# Substitutions in a minibinder against a GPW/gp25 family protein

The target was a GPW/gp25 family protein from an uncultured Shewanella sp.

Target sequence: MHKSFPFQINQYGHIQEADDDKHLRDMMEQILFTIPGERVNRPEFGCGVQLLVFGSIQAEMLSVKQSMIQIELQKYLGHLMQLQAVNITAHESQLDILIRYLPFVGDQAKEVVFTR

Starting binder sequence: MSDYEKVLKDIYAYLAYLKDGKIYIPALAKIDYDPKNDEYLVDMATFEPEDGLNVFKTYKQIKRKTLEEAAKVALEFIEENLDPNMILYVVLN

The predicted pose of the binder on its target:
């Protein structure tokens, strides 16, 4: 459980915000990189985005996949953040996934990059 | 067909157009089956181009008991967002 009850002391407000943002990024990572079928109790869960590096990806299909990932992120995390954009860059055997979002806790738009 | 291609193939429809050398997706609707409740989930979203990105704007989900009803909802949503400069794509697995 990532509830940081001891970290809710007023002078540690930034610590709680950092823990909440780390939890959000951890959830994003699980949504992005869980392959459907990996979870026995939730076989529909996950995008399996790492699999994109093993196929031929045309620019249109990459744009479609980015849009689908945004839908999946909104479905699971839309109550915690405003999703803004997803951008995928594939280079040889490496994948960079940039996510732009505005957490509801805090006032600052953020970006995170997942590399695989 | 590889496992990677199977993961990328779902039941969905989307609109696409080209602007300044980049492909934009103004609308996408995706259909998933929920075996727990024996129903189909239609996820529908719109996007706008901003700074070269396909920026998320709206989202809604509608549930239907049959695939036929779900597909009708998805296509009606796509048609509501269709402009003459867009191409409609439908993907079925």
């Amino acid at each position: 459980m990532h509830k940081s009850f001891p970290f809710q002391i007023n002078q540690y407000g930034h610590i709680q915000e950092a823990d909440d943002d780390k939890h959000l990024r951890d959830m994003m990572e699980q949504i992005l990189f869980t392959i459907p079928g990996e979870r026995v109790n939730r076989p529909e869960f996950g995008c399996g985005v790492q699999l994109l590096v093993f196929g031929s990806i045309q620019a249109e299909m990459l744009s479609v996949k980015q849009s689908m990932i945004q839908i999946e992120l909104q479905k699971y995390l839309g109550h915690l953040m405003q999703l803004q954009a997803v951008n995928i860059t594939a280079h040889e055997s490496q994948l960079d996934i940039l996510i732009r979002y505005l957490p509801f806790v805090g006032d600052q738009a953020k970006e995170v990059v997942f590399t695989r | 067909m590889s496992d990677y291609e199977k993961v990328l193939k779902d039941i969905y429809a989307y609109l696409a157009y080209l602007k300044d050398g980049k492909i934009y997706i103004p609308a996408l609707a995706k259909i998933d089956y929920d075996p727990k409740n024996d129903e189909y989930l239609v996820d529908m979203a719109t996007f706008e181009p901003e700074d070269g990105l396909n920026v998320f704007k709206t989202y809604k989900q509608i549930k239907r008991k049959t695939l036929e009803e779900a597909a009708k909802v998805a296509l009606e949503f796509i048609e509501e967002n269709l402009d003459p400069n867009m191409i409609l794509y439908v993907v079925l697995n």

All structures here were computed, and every statement about binding is a prediction drawn from a modelled interface rather than a measurement.

## L8V, D43G and F56Y

With L8V, D43G and F56Y, predicted binding weakened sharply. In the starting binder, Leu8 had no steady contact with the target. Asp43 lay against the target's Ile71, near the like charge of Glu72. Binder Phe56 rested on target Gln70 and Gln74 and formed a main-chain hydrogen bond with Gln84.

The variant could not be placed reliably on the target, so no new contacts could be read. Glycine may have loosened the strand at position 43, but no substitution could be singled out, and the starting design was kept.

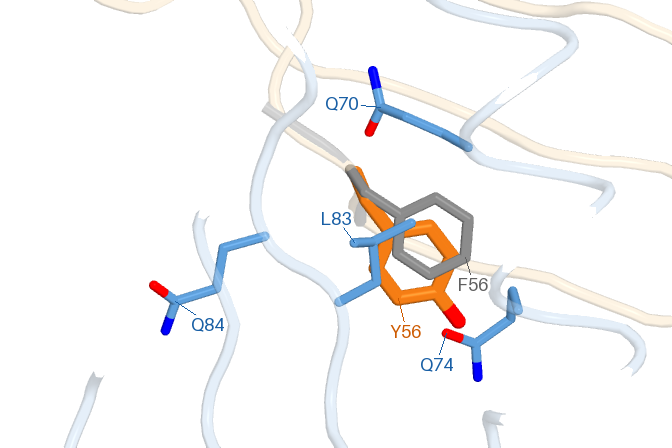
F56Y near target Gln70, Gln74, Leu83 and Gln84, with the old side chain in gray, the new one in orange and target residues in blue. Only one of the repeated predictions is pictured each time, with dashes for its possible hydrogen bonds; the text counts only contacts that most of the models share.

## Y12P

The outcome of Y12P was no real change in predicted binding. Proline touched target Val64 and Met68, as the binder's tyrosine had, and binder Lys30 gained contact with target Ile71. Proline usually suits a strand poorly, yet in the model its small ring still covered this nonpolar patch. Tyr12 was retained.

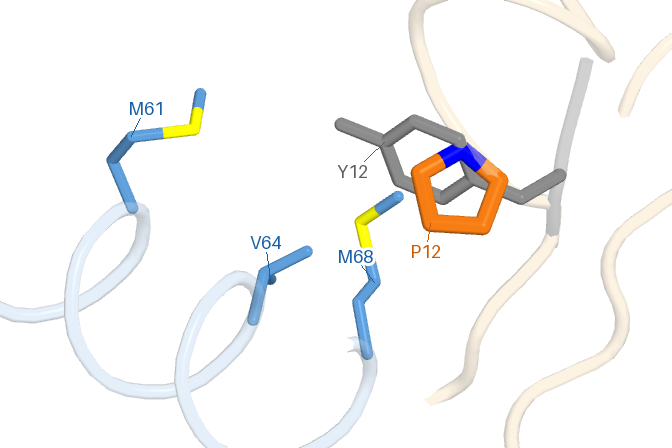
Y12P beside target Met61, Val64 and Met68.

## F47Y, F56Y and Q61T

When F47Y, F56Y and Q61T went into the binder, predicted affinity fell. Binder Tyr47 kept the phenylalanine's packing on target Ser67 and Gln70 and added a hydrogen bond to the Ser67 backbone. Binder Tyr56 kept the earlier contacts and also reached target Ile71. Threonine at 61 lost the glutamine's faint contact with target Lys75.

These mostly added contacts did not explain the loss. The new hydroxyls may have been costly to bury, but none of the substitutions was tested alone, and all were dropped.

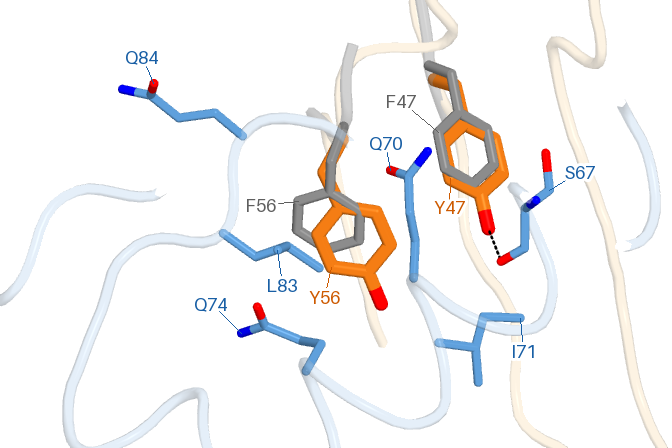
F56Y and F47Y with target Ser67, Gln70, Ile71, Gln74, Leu83 and Gln84.

## Y14W, I23L and N54Y

Relative to the best design so far, Y14W, I23L and N54Y greatly lowered predicted affinity. All three positions had made hydrogen bonds to the target: binder Tyr14 to Glu60, Ile23 through its backbone to Ser63, and Asn54 to Ser67 and, through its backbone, Gln70. The first two had also packed against the start of the target helix.

No dependable model of the complex emerged. Larger rings at 14 and 54 could have disrupted closely fitted polar contacts, though the cause remained unresolved. The variant was set aside.

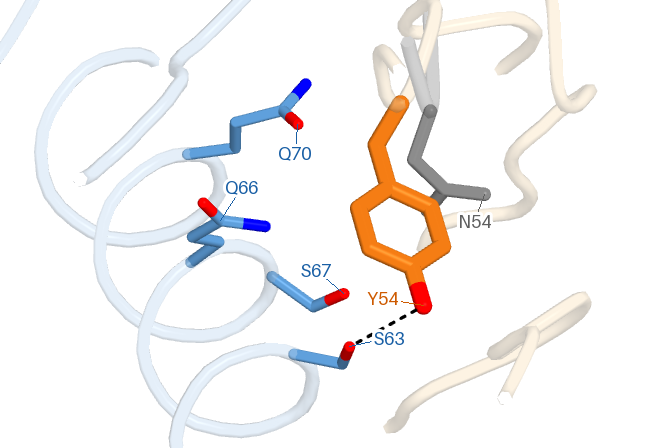
N54Y near target Ser63, Gln66, Ser67 and Gln70.

## A45K

A45K was a large predicted regression from the best design so far. Binder Ala45, on the fourth strand, had sat against target Ile71, and the lysine variant had no trustworthy bound position. The likely reason is that a methyl group fitted where the sheet met the helix, whereas a long, charged side chain found neither room nor a suitable environment. Alanine stayed.

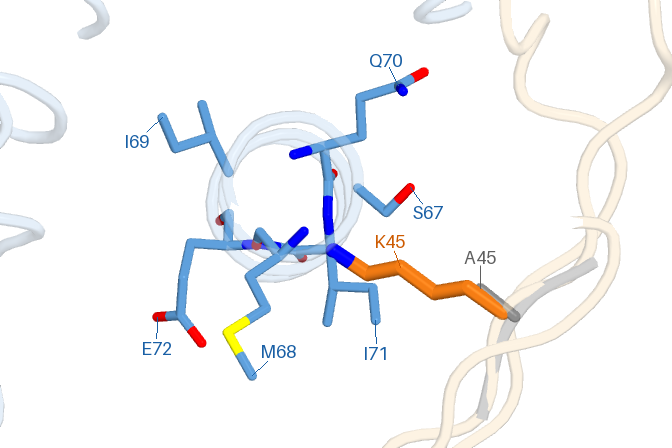
A45K, with the variant laid onto the earlier design's pose, beside target residues Ser67 through Glu72.

## F56L

Against the best design so far, F56L won on predicted binding by a wide margin. Leucine kept the binder's packing on target Gln70 and Gln74. The main-chain hydrogen bond with target Gln84 disappeared, and the backbone of Leu56 bonded to Gln70 instead. Binder Phe47 also gained contact with target Ile71.

A smaller, branched side chain may have let this edge of the sheet settle more closely against the helix. F56L was carried forward, and this variant became the best design so far.

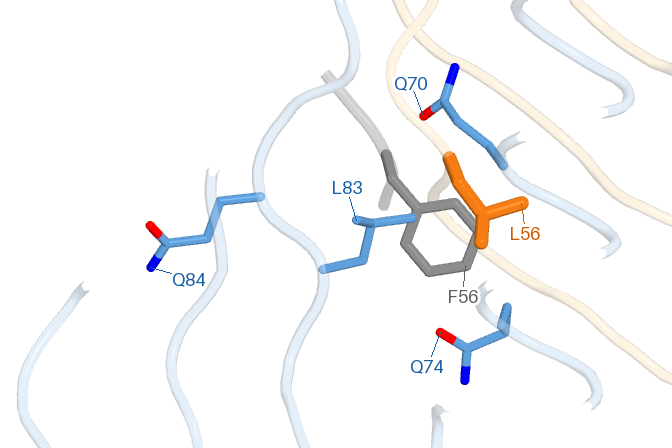
F56L with target Gln70, Gln74, Leu83 and Gln84.

## I25V

With I25V, predicted binding held steady. Valine in this binder loop touched target Ser63 and Val64 just as isoleucine had, while binder Tyr12 lost its contact with Val64. The extra carbon of isoleucine apparently contributed little, but with no gain from removing it, Ile25 remained.

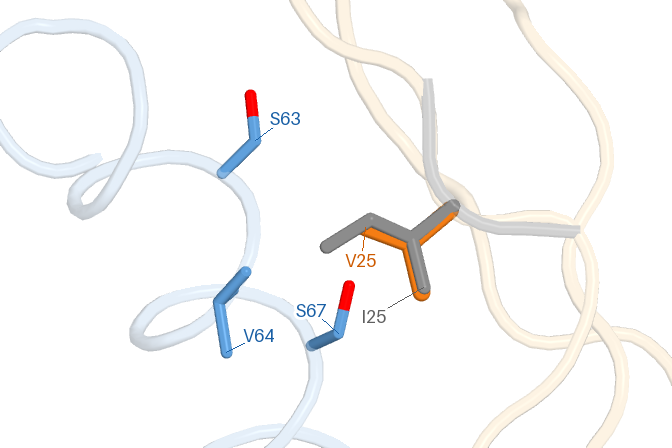
I25V beside target Ser63, Val64 and Ser67.

## L28I

The outcome of L28I was essentially unchanged predicted binding. Binder Leu28, on the third strand, had packed against target Met68 and Ile71. Isoleucine did the same and also reached Ser67, while binder Tyr12 again slipped off target Val64. Either isomer seemed to satisfy this hydrophobic patch, and leucine was kept.

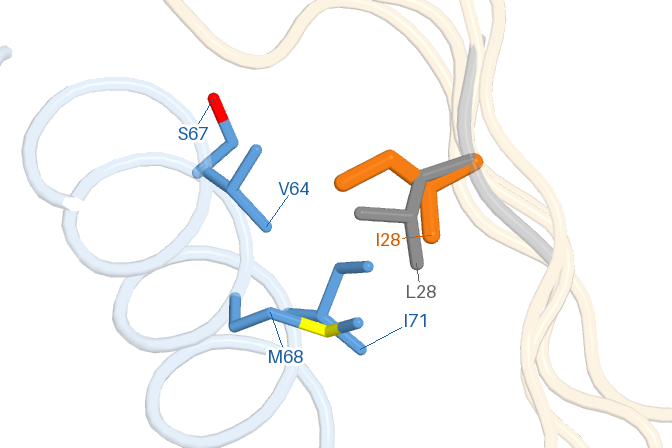
L28I with target Val64, Ser67, Met68 and Ile71.

## E50L, L53T and Y89F

When E50L, L53T and Y89F were introduced together, predicted affinity held. Binder position 50 made no steady target contact with either side chain. Leu53 had packed on target Asn87, whereas threonine only grazed Asn87 and Gln66. Phenylalanine at 89 preserved the tyrosine's packing on target Glu60.

Binder Asn54 gained hydrogen bonds to target Ser63 and Gln66, which may have offset the lighter packing at 53. None of the substitutions was adopted.

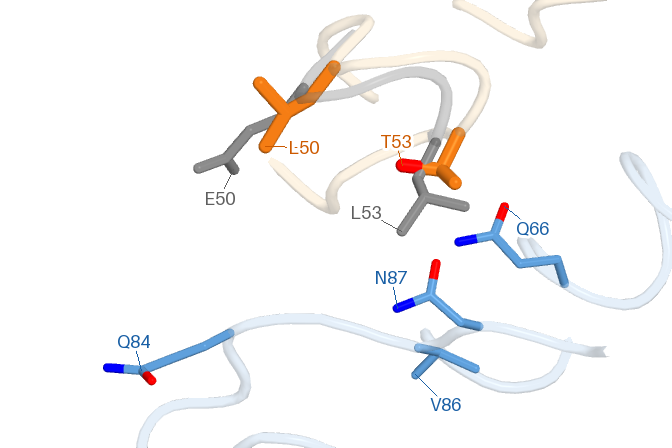
L53T and E50L with target Gln66, Gln84, Val86 and Asn87.

## Y59F

Y59F neither raised nor lowered predicted affinity appreciably. In the best design so far, binder Tyr59 lay against target Ile71, Gln74 and Lys75, and phenylalanine kept all of those contacts. The ring therefore appeared to do the work, with little help from the hydroxyl. Tyr59 was left in place.

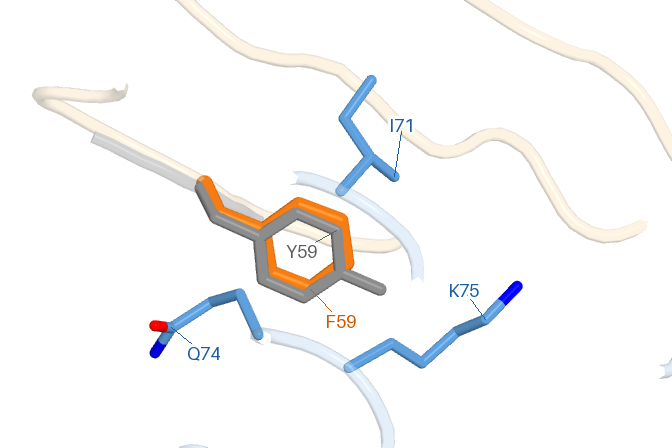
Y59F against target Ile71, Gln74 and Lys75.

## Y14K

Y14K marked a steep predicted decline from the best design so far. Binder Tyr14 had hydrogen-bonded to target Glu60 and packed on Glu60 and Val64. Lysine made no steady contact, and the binder shifted on the target: its Leu28 picked up target Ser67, while its Tyr59 lost target Ile71.

A lysine might be expected to pair with a glutamate, but no salt bridge formed. Tyrosine probably suited the site because its rigid ring both supplied packing and held a hydrogen-bond donor in position. The substitution was rejected.

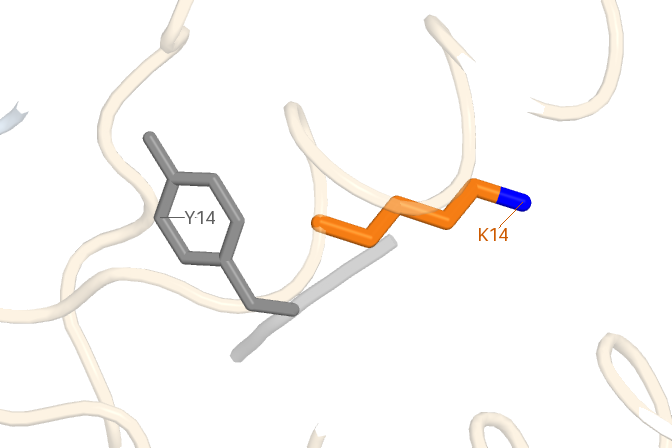
Y14K, with the old binder laid onto the new pose and no target residue close enough to be drawn.

## Y89V

Against the best design so far, Y89V likely tied on predicted binding. Binder Tyr89, on the sixth strand, had packed on target Glu60, which the shorter valine only brushed. Giving up most of this contact had no evident cost, suggesting that the position was peripheral. Tyrosine was retained.

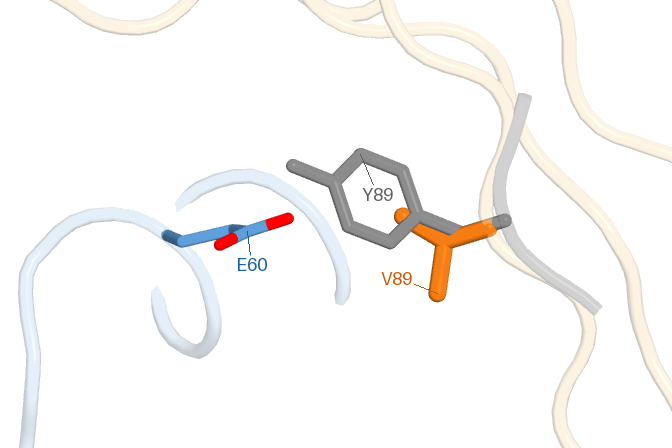
Y89V near target Glu60.

## L8R, D32R and L56M

With L8R, D32R and L56M, predicted binding weakened greatly. Binder Leu8 had grazed target Pro36, whereas arginine packed on Pro43. Arginine at 32 kept the aspartate's packing on target Glu44, added a hydrogen bond to its backbone and removed the like-charge pairing with Glu72. Methionine at 56 kept the leucine's contacts and added target Ile71.

The contacts looked favorable and did not account for the result. Three long, flexible side chains may have carried costs in ordering or fit, but their effects could not be separated. All were discarded.

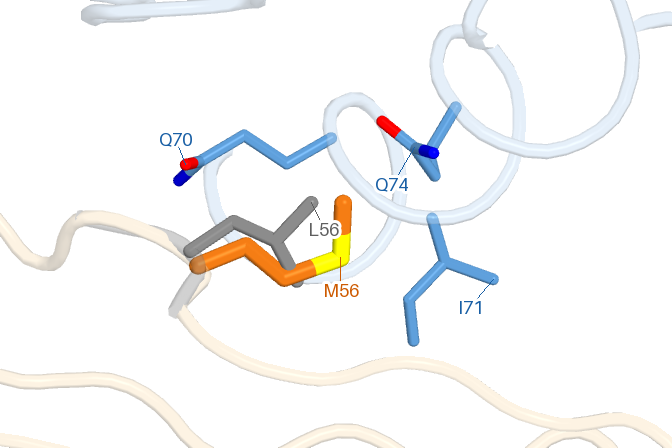
L56M with target Gln70, Ile71 and Gln74.

## P35Y

The outcome of P35Y was no meaningful shift in predicted binding. Binder Pro35, in a loop, had rested on target Pro43, and tyrosine did likewise. Aromatic rings often stack well on proline, but the larger side chain found no further partner here. Pro35 stayed.

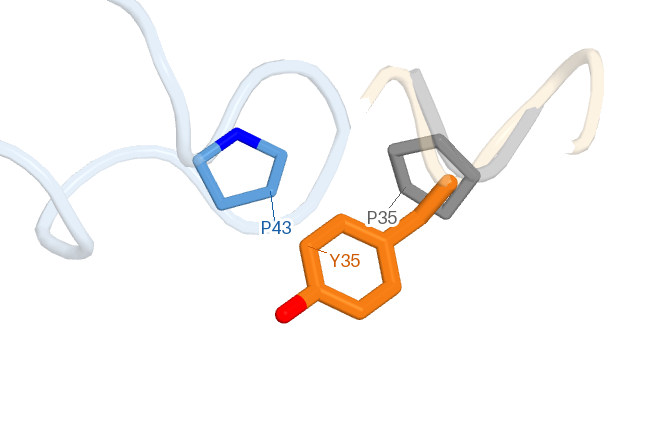
P35Y beside target Pro43.

## Y12L

When Y12L was put into the binder, predicted affinity fell. Leucine kept contact with target Met68 but lost Val64. Elsewhere, binder Asp32 moved away from target Glu44 and Glu72.

Aromaticity alone was an unlikely explanation, since proline had been tolerated here in the starting design. Both tyrosine and proline had spanned Val64 and Met68, which may have mattered. However, Tyr12 had lost Val64 without penalty in the I25V and L28I variants, so the contacts explained the decline only in part. Tyr12 was kept.

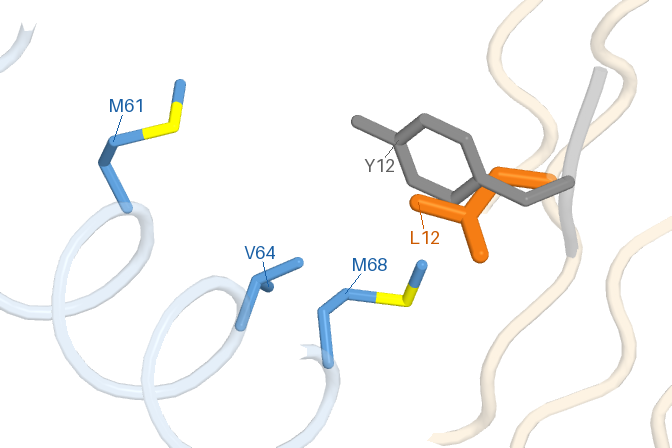
Y12L with target Met61, Val64 and Met68.

## V7L, Y14N and N54Y

Relative to the best design so far, V7L, Y14N and N54Y lowered predicted affinity drastically. Binder Val7 had only skimmed target Pro36, Tyr14 had engaged target Glu60 and Val64, and the backbone of Asn54 had bonded to target Gln70. The variant gave no reliable bound arrangement.

Losing Tyr14 was a plausible cause, given the result with lysine. N54Y had now appeared in two variants with large predicted losses, but each also replaced Tyr14, so its own effect was unknown. Nothing was carried forward.

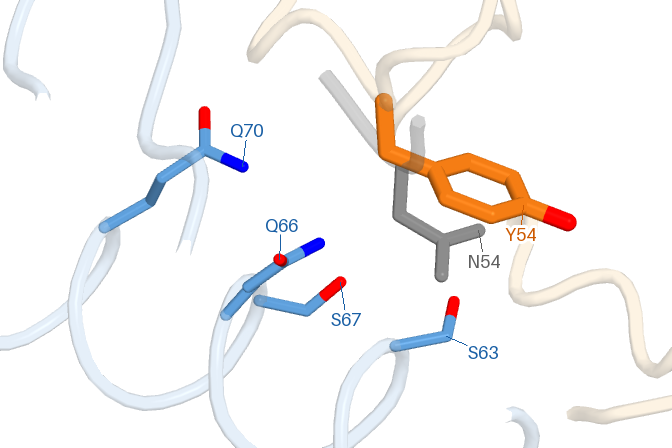
N54Y beside target Ser63, Gln66, Ser67 and Gln70.

## V7T, I23F and V55I

V7T, I23F and V55I together brought a predicted improvement on the best design so far. Threonine at binder position 7 gave up the faint contact with target Pro36. Phe23 kept the isoleucine's packing on target Ala59 and Glu60 and its backbone hydrogen bond to Ser63. Binder Val55 had only grazed target Gln70 and Gln84, whereas isoleucine packed on Ala85 in the target's strand.

A broader ring at 23 and a longer reach at 55 could each have improved the fit, but neither was isolated. All three substitutions joined F56L in the new best design so far.

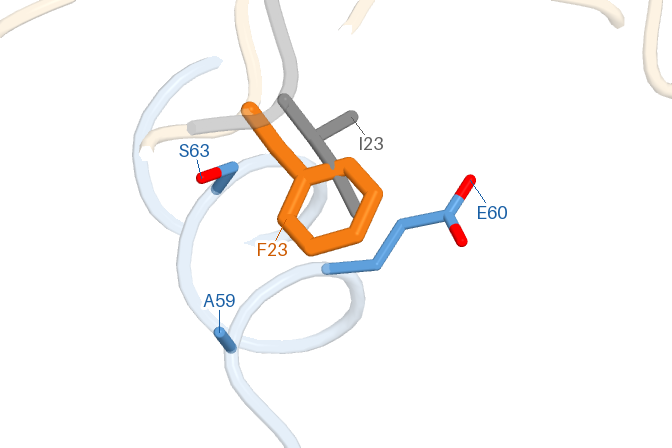
I23F with target Ala59, Glu60 and Ser63.

## D32E

Against the best design so far, D32E lost on predicted binding. Binder Asp32 had packed on target Glu44 while lying near the like charge of Glu72. Glutamate remained near Glu72 and formed a salt bridge with target Lys75, but left Glu44. Binder Glu50 gained a salt bridge with target Arg100 and Ile55 reached target Gln84, while binder Pro35 lost target Pro43.

The new salt bridges may have been worth less than the lost packing on the target's Pro43–Glu44 loop. That could not be a general explanation for this position, because the D32R variant had kept Glu44 and also ranked lower, albeit with other substitutions. Asp32 remained.

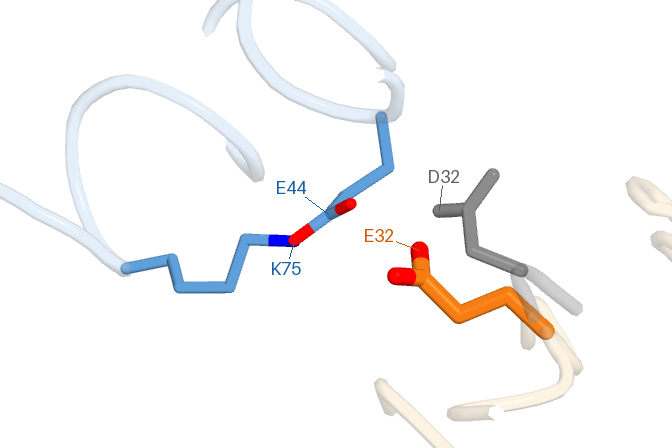
D32E with target Glu44 and Lys75.

## I25L

With I25L, predicted binding stayed about level. Leucine kept the binder's contact with target Val64 and traded Ser63 for Ser67, while binder Phe23 lost its backbone hydrogen bond to target Ser63. Taken with the valine result, this suggested that the loop accepted several branched hydrophobic side chains. Ile25 was retained.

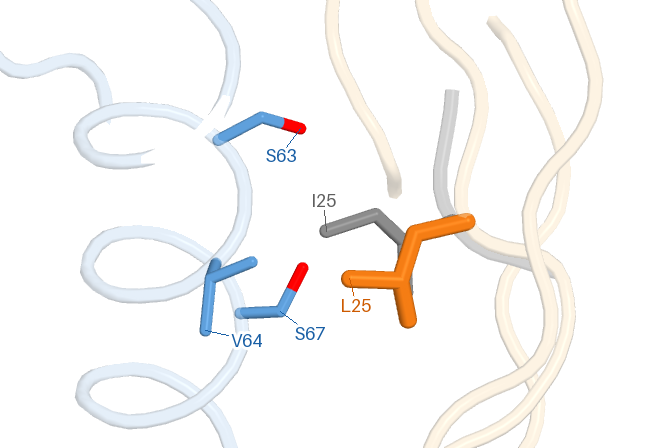
I25L beside target Ser63, Val64 and Ser67.

## The final design

The best design overall carried V7T, I23F, V55I and F56L. Its predicted binding was far better than that of the starting design, and its interface was modelled with confidence.

Final binder sequence: MSDYEKTLKDIYAYLAYLKDGKFYIPALAKIDYDPKNDEYLVDMATFEPEDGLNILKTYKQIKRKTLEEAAKVALEFIEENLDPNMILYVVLN

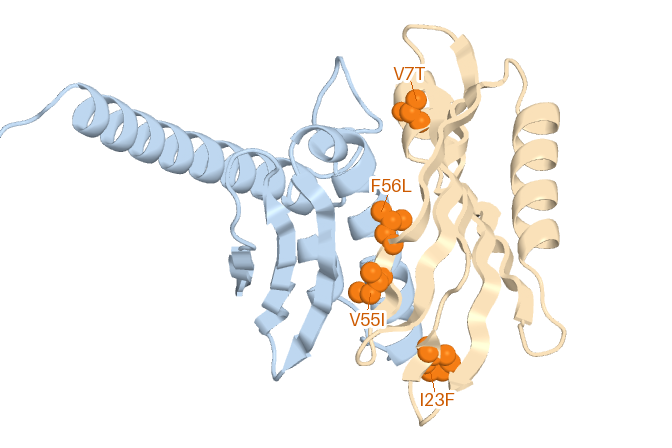
The whole final complex, with the target in pale blue, the binder in pale orange and the side chains that differ from the start as orange spheres.

## What the predictions favor against this target

The predictions favored a binder sheet laid along the target helix from Ala59 to Lys75. At the start of that helix, they favored tyrosine at binder position 14, bonding to target Glu60 and packing on Val64. Beside it, binder Phe23 covered target Ala59 and Glu60, although its benefit was seen only together with Thr7 and Ile55.

The target's Val64, Met68 and Ile71 called for nonpolar cover. Binder Tyr12 and Phe47, branched hydrophobic residues at 25 and 28, and a small alanine at 45 provided it. Farther along, leucine at binder position 56, against target Gln70 and Gln74, gave the clearest predicted gain, and either tyrosine or phenylalanine served at 59. Around the edges, binder Asn54 bonded to target Gln66 and Gln70, Ile55 met Ala85, Lys30 and Asp43 paired with Glu72 and Lys75 respectively, and Asp32 and Pro35 rested on the Pro43–Glu44 loop. Binder positions 35 and 89 tolerated quite different side chains.

The predictions argued against lysine at binder positions 14 and 45, leucine at 12, glutamate at 32 and a return to phenylalanine at 56. Tyrosine at 47, 54 or 56, glycine at 43, arginine at 8 or 32 and methionine at 56 appeared only in unfavorable combinations, so they remained suspect without being individually implicated. Extra hydrogen bonds and salt bridges did not reliably raise predicted affinity, and both gains came from variants whose interface substitutions reshaped hydrophobic side chains.